Scientist: The target is a bacterial 8-oxo-dGTP diphosphatase: MKIVTAAIIENNGKVLLTRRSRGQALGGRWEFPGGKLEEGESLQQCLEREIQEELSVKIKAGDIFDESVFHYEKGTIRLVAIHAELLQEDIQLSVHDKFDWVEKKLLGTYDFAPADIPIAKKLQESCSDE

The starting design is an 86-residue minibinder: GEEERRRLRRRIIREFIGVLKRHRDEGGSLKEAADAFVEVLKELGVDFDDLDDDLSYIFFSVAAASDDDKSYYDMFIESLEELLAQ

The predicted pose of the binder on its target:
């Protein structure tokens, strides 16, 4: 089983999105930052490590927002979206080429990588309940 | 060395493109394409866990994508073709 984490970082009513760099797979597509769980890590440790590596900021990981389980015959992938509190504001990108702070109702205007679309839709739905 | 790894990487990319095109053209699913790619890796003697980040990400994206949008095949194929052109 492969487990991948994705960070739902909210600040001032907006959520953080990052854009994959040109020259990478799916370059130019937007995603929630995160990465693959490594041996010996909790989900929270993984998320905090990945955000430090990719964005150069500390976060405090919180509760799971959403889980998706993708089954294919040879295996299973689990994508875990986790709420996170931003502890530092000075984002420095190391692998992504752009970031935006985005109102939840506007997430549909971004070209997401396919795996992130369900997360974005769920976040939009949480806003429409107003 | 480095050149041999680069040649193997290009071979893996071409095989993945072929798998995606076949499943797109024959009415297969993205999940079936992911399974077929794992078999290609076995035939090439490539450990799945040794794939670089880009190939791992494409595979994850293929396995995770909804099958009800056929445009995803072309998106994945285009991304792989761009990697191959580097």
């Amino acid at each position: 089983m492969k487990i991948v984490t994705a960070a739902i970082i909210e600040n001032n009513g907006k959520v953080l999105l990052t854009r994959r760099s040109r020259g990478q797979a799916l370059g130019g597509r937007w995603e929630f930052p995160g990465g693959k769980l490594e041996e010996g890590e909790s989900l929270q440790q993984c998320l905090e490590r990945e955000i430090q590596e990719e964005l150069s900021v500390k976060i405090k990981a919180g509760d799971i927002f959403d889980e998706s389980v993708f089954h294919y015959e040879k295996g299973t992938i689990r994508l875990v979206a986790i709420h996170a509190e931003l502890l530092q504001e000075d984002i420095q990108l190391s692998v992504h080429d752009k970031f935006d702070w985005v109102e939840k109702k506007l997430l549909g205007t971004y070209d997401f990588a396919p795996a992130d679309i369900p997360i974005a839709k769920k976040l939009q739905e949480s806003c429409s309940d107003e | 060395g480095e050149e041999e790894r680069r040649r193997l990487r290009r071979r893996i990319i071409r095989e993945f493109i072929g798998v995606l095109k076949r499943h797109r053209d024959e009415g297969g699913s993205l999940k079936e394409a992911a399974d077929a790619f794992v078999e290609v890796l076995k035939e090439l003697g490539v450990d799945f866990d040794d794939l670089d980040d880009d190939l791992s990400y494409i595979f994850f994206s293929v396995a995770a994508a909804s099958d009800d949008d056929k445009s995803y095949y072309d998106m994945f194929i285009e991304s792989l073709e761009e990697l191959l052109a580097q």

Where do they meet?

Colleague: The structures and effects on binding are all computed, so they are presumably reasonable guesses, but none is measured. The binder's helix 2 lies against target Tyr72, Glu73 and Lys74. Helix 3 covers target Val4, Ile77 and Leu79 on the strands and, along with helix 4, reaches the target loops carrying Leu26 and Pro114. Both chains have a Tyr72.

Scientist: What is the verdict on D54L: tighter, looser, or the same binding?

Colleague: Much looser, by prediction. Binder Asp54, in helix 3, rests against target Gln24 and Ala25 and hydrogen-bonds to the Ala25 backbone. Leucine's side chain cannot make that bond and only grazes target Arg20 and Ala25. The salt bridge from binder Asp49 to target Lys2 also goes. A polar anchor seems to matter here, and Asp54 stays.

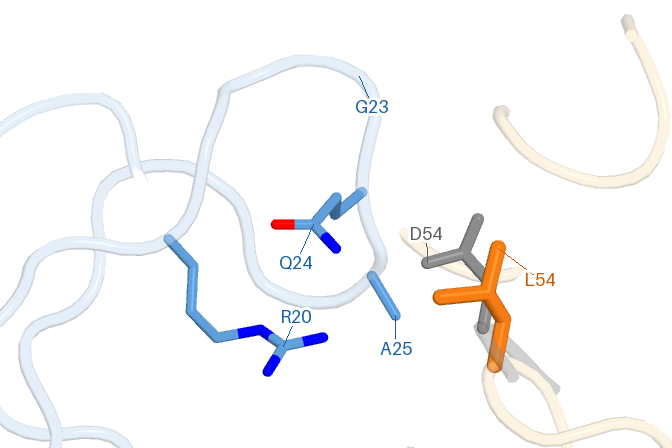
D54L, with the old side chain in gray, the new one in orange, and target Arg20, Gly23, Gln24 and Ala25 in blue. Here and below, any dashes link polar atoms that lie close in one sampled model; the description keeps to bonds found in a majority of the models.

Scientist: Would Y57W tighten or loosen the grip on the target?

Colleague: Loosen it, the prediction says. Binder Tyr57, in helix 3, lies against target Arg20 and Leu26 and hydrogen-bonds to Glu31. Tryptophan trades all of that for target Val4 and Ala115. The larger ring probably cannot settle where tyrosine does, and the mutant is dropped.

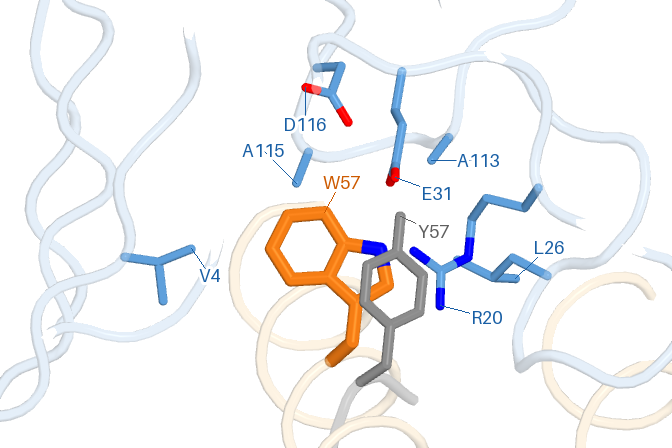
Y57W among target Val4, Arg20, Leu26, Glu31 and Ala115.

Scientist: Would the A64G mutant be a stronger or a weaker candidate for binding?

Colleague: Neither; it seems equivalent as modelled. Binder Ala64, in helix 3, touches target Phe70 and Ala115, which glycine hardly reaches. The methyl group apparently contributes little, but with nothing gained, alanine remains.

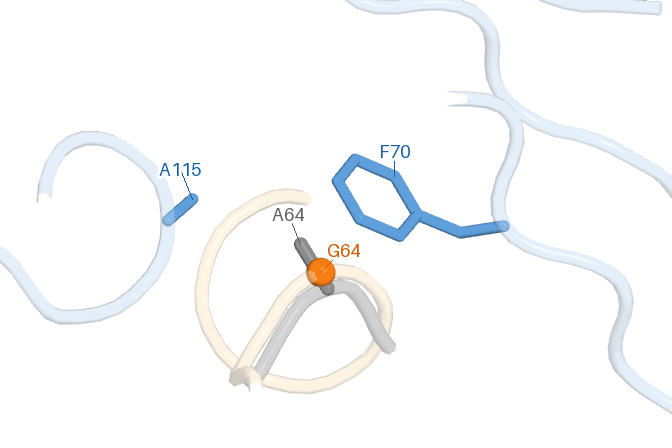
A64G beside target Phe70 and Ala115.

Scientist: Does the Y72D mutant still hold onto the target as well as before?

Colleague: Yes, it is expected to hold about as well. The binder's Tyr72, in helix 4, leans on target Pro114, whereas aspartate has no lasting contact. That ring looks dispensable, though the running best is unchanged.

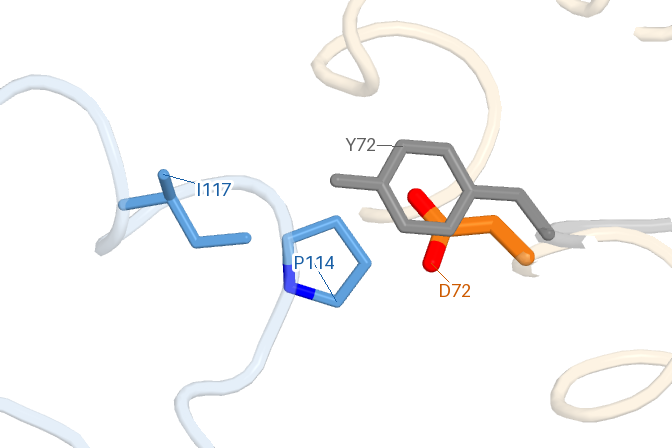
Y72D near target Pro114 and Ile117.

Scientist: Is Y57R a gain, a loss, or neutral for binding?

Colleague: A predicted loss, so tyrosine stays. Arginine turns the hydrogen bond with target Glu31 into a salt bridge, but it brings a positive charge close to target Arg20 and gives up target Leu26. Repulsion and lost nonpolar contact plausibly outweigh the new pairing.

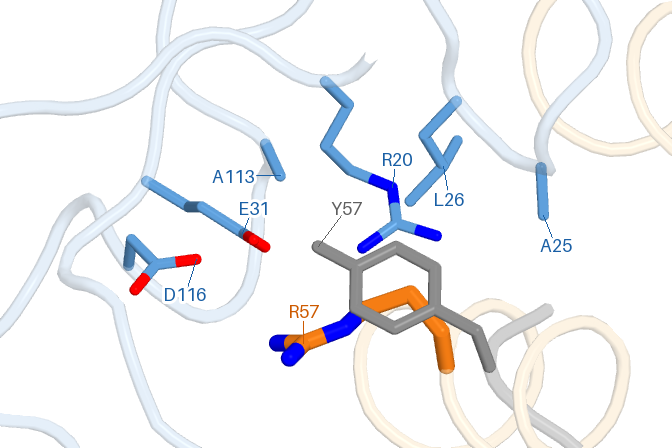
Y57R with target Arg20, Leu26 and Glu31.

Scientist: Give me a verdict on M75Y: tighter, looser, or the same?

Colleague: Far looser, as computed, and it is set aside. Binder Met75, in helix 4, fits among target Leu26, Arg29 and Pro114. Tyrosine adds a hydrogen bond to the Leu26 backbone but loses Pro114, while binder Asp54 and Gln86 lose their bonds to the target backbone. A rigid ring may push the binder out of position where a flexible chain fits.

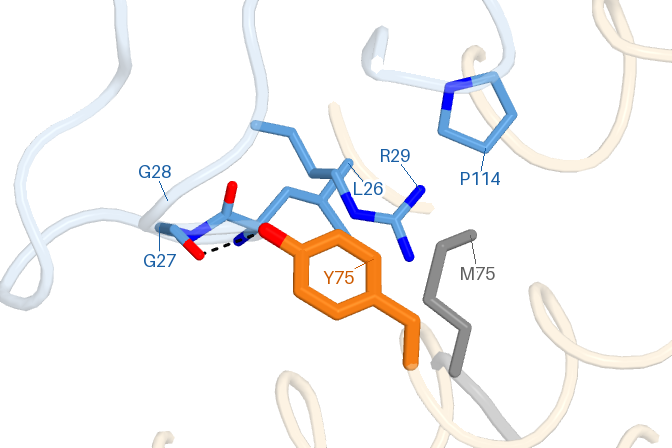
M75Y with target Leu26, Arg29 and Pro114.

Scientist: Would F48V tighten or loosen the grip?

Colleague: Likely neither, going by the prediction. Binder Phe48, in a loop, rests on target Lys2, and valine touches the target's Tyr72 instead. One modest contact may be standing in for another. The running best keeps phenylalanine.

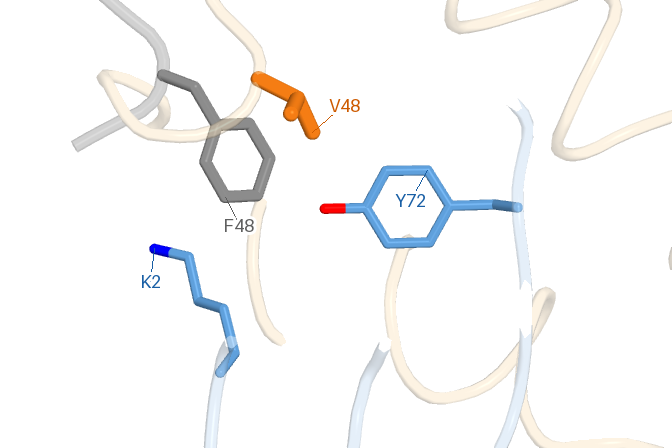
F48V with target Lys2 and Tyr72.

Scientist: Is the Y57M mutant a stronger or a weaker candidate?

Colleague: Neither; its predicted binding is about equal, and Tyr57 remains. Methionine loses the hydrogen bond to target Glu31 but keeps target Arg20 and Leu26 and adds Ala25. Tryptophan and arginine both leave Leu26, so that packing may matter more than the bond, although a new hydrogen bond from binder Ser56 to target Lys36 could be compensating.

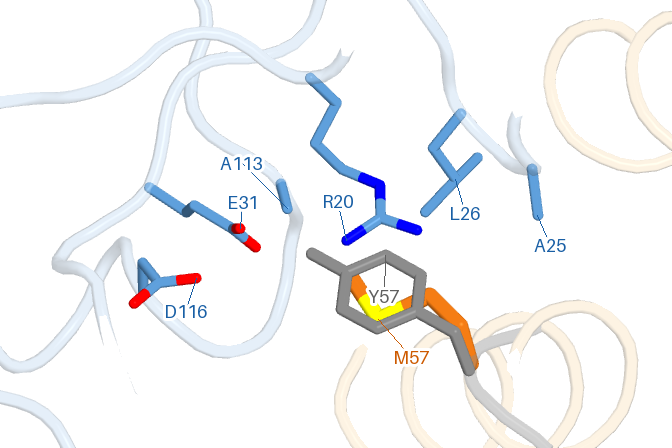
Y57M among target Arg20, Ala25, Leu26 and Glu31.

Scientist: With F76L, does the binder hold on as well as before?

Colleague: Yes, about as well in the model. Binder Phe76, in helix 4, touches target Leu26 and Pro114. Leucine retains only Leu26, which suggests that a smaller hydrophobic side chain is enough. The replacement is not carried forward.

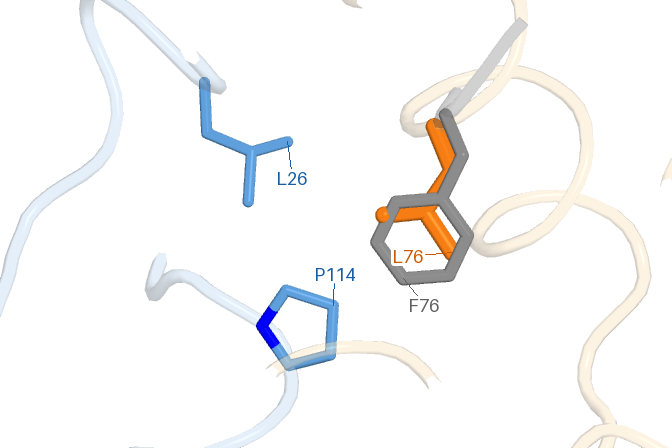
F76L beside target Leu26 and Pro114.

Scientist: How would you label S66P: gain, loss, or neutral?

Colleague: A predicted gain. Binder Ser66, in the loop after helix 3, has no stable contact, while proline settles against target Pro114 and Pro118. Its ring suits that nonpolar surface and may also stiffen the loop. Elsewhere, binder Tyr72 reaches target Ile117, and binder Glu82 forms a salt bridge with target Arg22. This mutant becomes the running best.

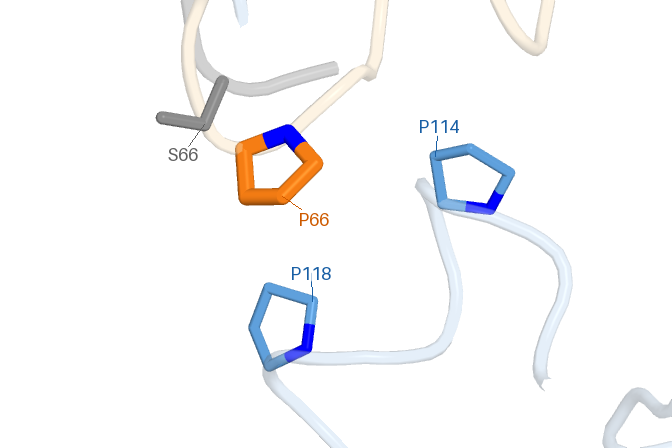
S66P with target Pro114 and Pro118.

Scientist: On that background, is binding with Y72I tighter, looser, or the same?

Colleague: About the same, as computed. The binder's Tyr72 now lies against target Pro114 and Ile117, whereas isoleucine merely brushes Pro114, and the salt bridge to target Arg22 disappears. Neither the ring nor that bridge seems essential. Tyrosine is retained.

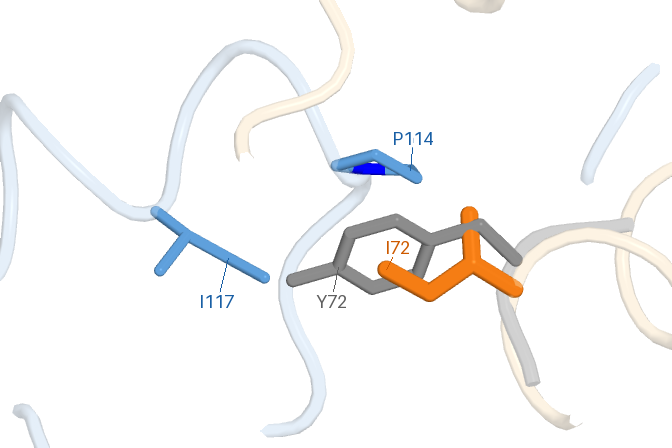
Y72I near target Pro114 and Ile117.

Scientist: Would M75W tighten the grip or loosen it?

Colleague: Loosen it greatly, according to the prediction, so Met75 stays. Tryptophan touches target Leu26, Arg29 and Pro114 just as methionine does. The bridge to target Arg22 goes, but Y72I loses it without harm, so the contacts don't explain this. Taken with M75Y, it suggests too little room for a large ring.

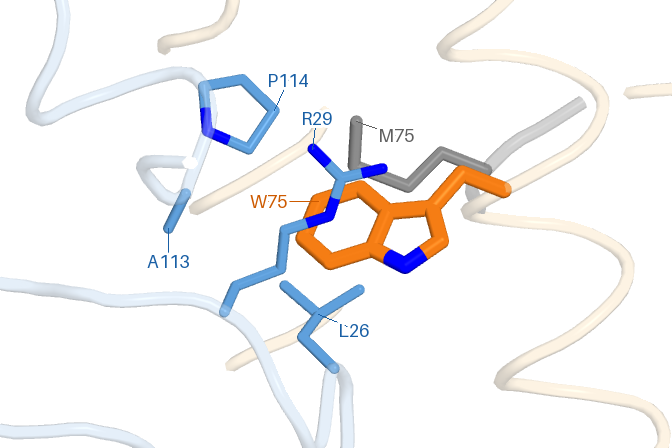
M75W among target Leu26, Arg29, Ala113 and Pro114.

Scientist: Would K31Y make a stronger or a weaker candidate?

Colleague: Neither; the modelled binding seems equivalent. Binder Lys31, in helix 2, lies against target Phe70. Tyrosine keeps that contact and hydrogen-bonds to the backbone of target His71. Meanwhile binder Phe59 and Phe60 gain some partners and lose others, so the changes may cancel. Lysine stays.

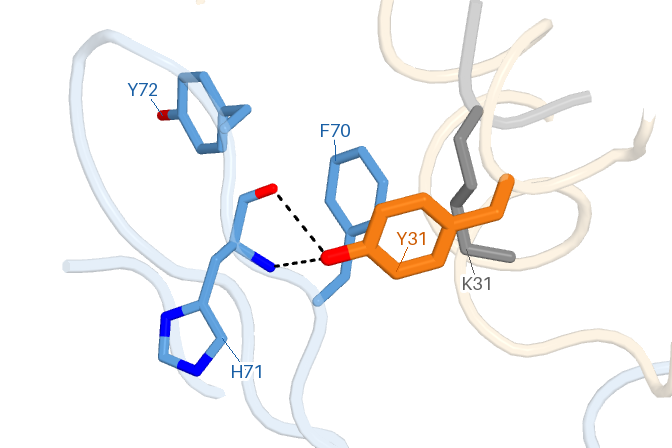
K31Y with target Phe70, His71 and Tyr72.

Scientist: Does the F76G mutant hold on as well as the running best?

Colleague: No, it is predicted to hold far less well and is discarded. Glycine loses both target Leu26 and Pro114, and the salt bridge from binder Asp49 to target Lys2 breaks. Since leucine is tolerated, the likely problem is an empty hydrophobic space, perhaps worsened by glycine's tendency to destabilize helices.

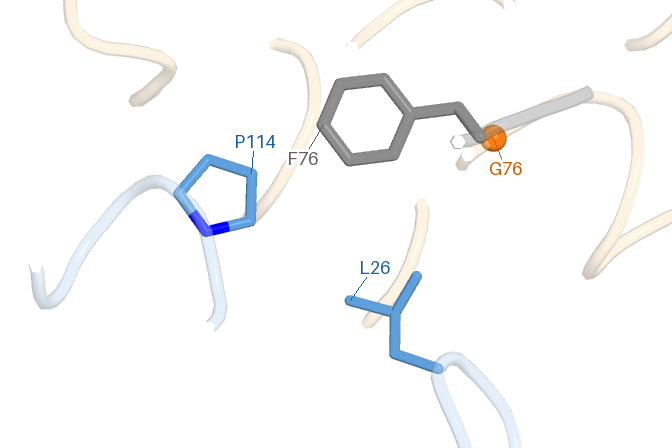
F76G beside target Leu26 and Pro114.

Scientist: Label P66L for binding: gain, loss, or neutral?

Colleague: A computed loss. Binder Pro66 meets target Pro114 and Pro118, but leucine reaches only Pro118. Being hydrophobic is apparently not enough in this loop, and proline is kept.

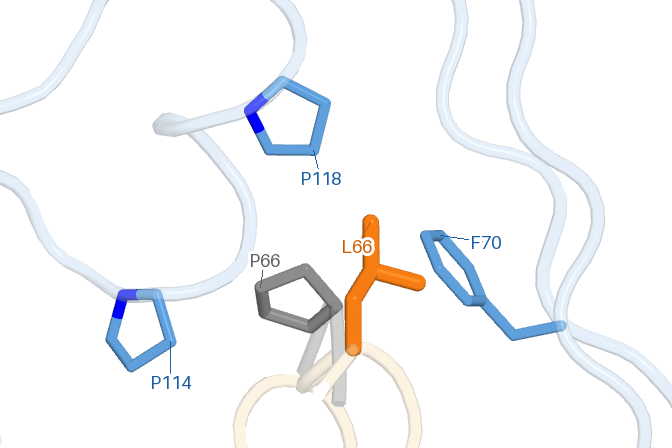
P66L with target Phe70, Pro114 and Pro118.

Scientist: And the verdict on P66V: tighter, looser, or the same?

Colleague: Looser, in the prediction. Valine is closer to proline in size, yet it keeps no steady hold on either target proline. That points to proline's shape or its restraint of the backbone as the useful feature. Pro66 stays.

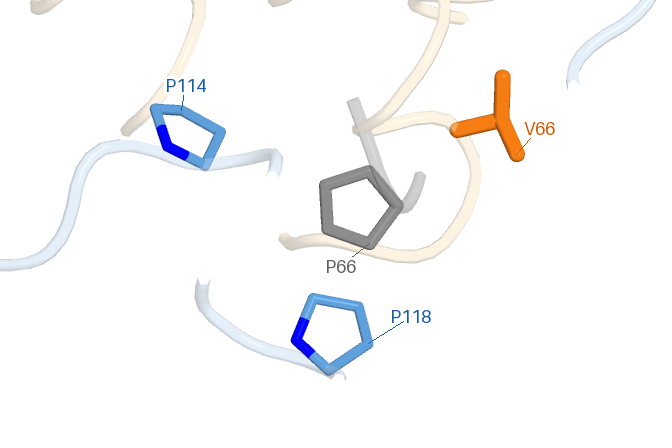
P66V with target Pro114 and Pro118.

Scientist: Would S61H tighten or loosen the grip on the target?

Colleague: Tighten it, as modelled. Binder Ser61, in helix 3, scarcely reaches target Leu26. Histidine spans target Leu26, Ala113, Pro114 and Ala115, and hydrogen-bonds to the Ala115 backbone. It probably fills spare room between the two target loops while satisfying a polar group there. Although the bridge to target Arg22 is lost, S61H+S66P becomes the running best.

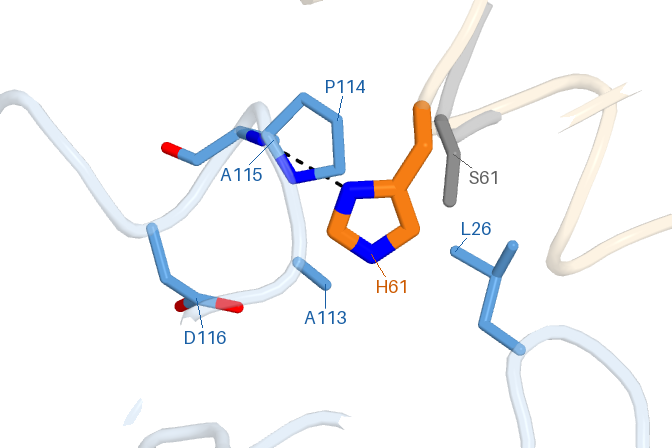
S61H among target Leu26, Ala113, Pro114 and Ala115.

Scientist: Would adding A65M give a stronger or a weaker candidate?

Colleague: A much weaker one, it seems from the prediction. Binder Ala65, in the loop, only skims target Pro114 in the running best. Methionine presses against it, but binder Pro66 loses its own contact there. The longer side chain may crowd out its neighbour, and alanine remains.

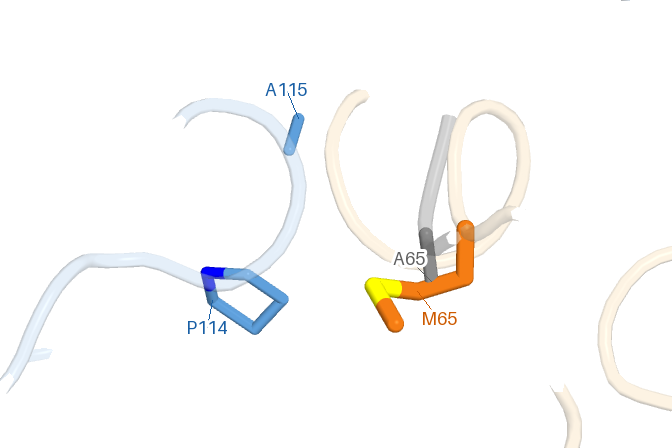
A65M beside target Pro114 and Ala115.

Scientist: Does the Y72F mutant still hold onto the target as well?

Colleague: Yes, it is expected to do about as well. Phenylalanine touches target Pro114 and Ile117 just as the binder's Tyr72 does, so the hydroxyl appears unimportant. The replacement is not adopted.

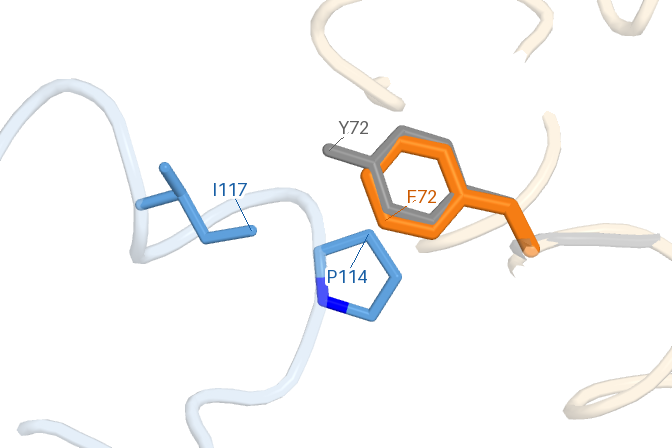
Y72F near target Pro114 and Ile117.

Scientist: Which design is best overall?

Colleague: S61H+S66P, which has a confidently modelled interface and is predicted to bind far better than the starting design. Its sequence is: GEEERRRLRRRIIREFIGVLKRHRDEGGSLKEAADAFVEVLKELGVDFDDLDDDLSYIFFHVAAAPDDDKSYYDMFIESLEELLAQ

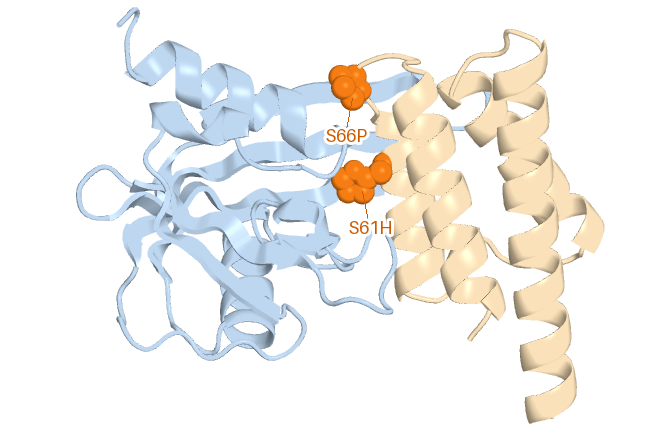
The whole final complex, with the target in pale blue, the binder in pale orange, and the S61H+S66P side chains as orange spheres.

Scientist: So what does this target want from a binder?

Colleague: The predictions favor a close fit around the target's Leu26 and Pro114 loops. On the binder, that means histidine at 61 to span them and bond to the backbone, and proline at 66 against target Pro114 and Pro118. They also favor keeping the hydrogen-bonding aspartate at 54, flexible methionine at 75, and a hydrophobic side chain such as phenylalanine or leucine at 76. Position 57 does best with tyrosine or methionine, both of which reach target Leu26.

Binder Phe59 and Phe60 cover the target's hydrophobic strands, though no mutant tests them directly. Binder positions 31, 48, 64 and especially 72 tolerate the replacements tried, with no predicted benefit.

The predictions argue against leucine at binder position 54, tryptophan or arginine at 57, methionine in place of the small alanine at 65, leucine or valine at 66, large aromatic rings at 75, and glycine at 76. A bigger side chain seems to help where there is room to fill, and to hurt where it displaces contacts that already fit.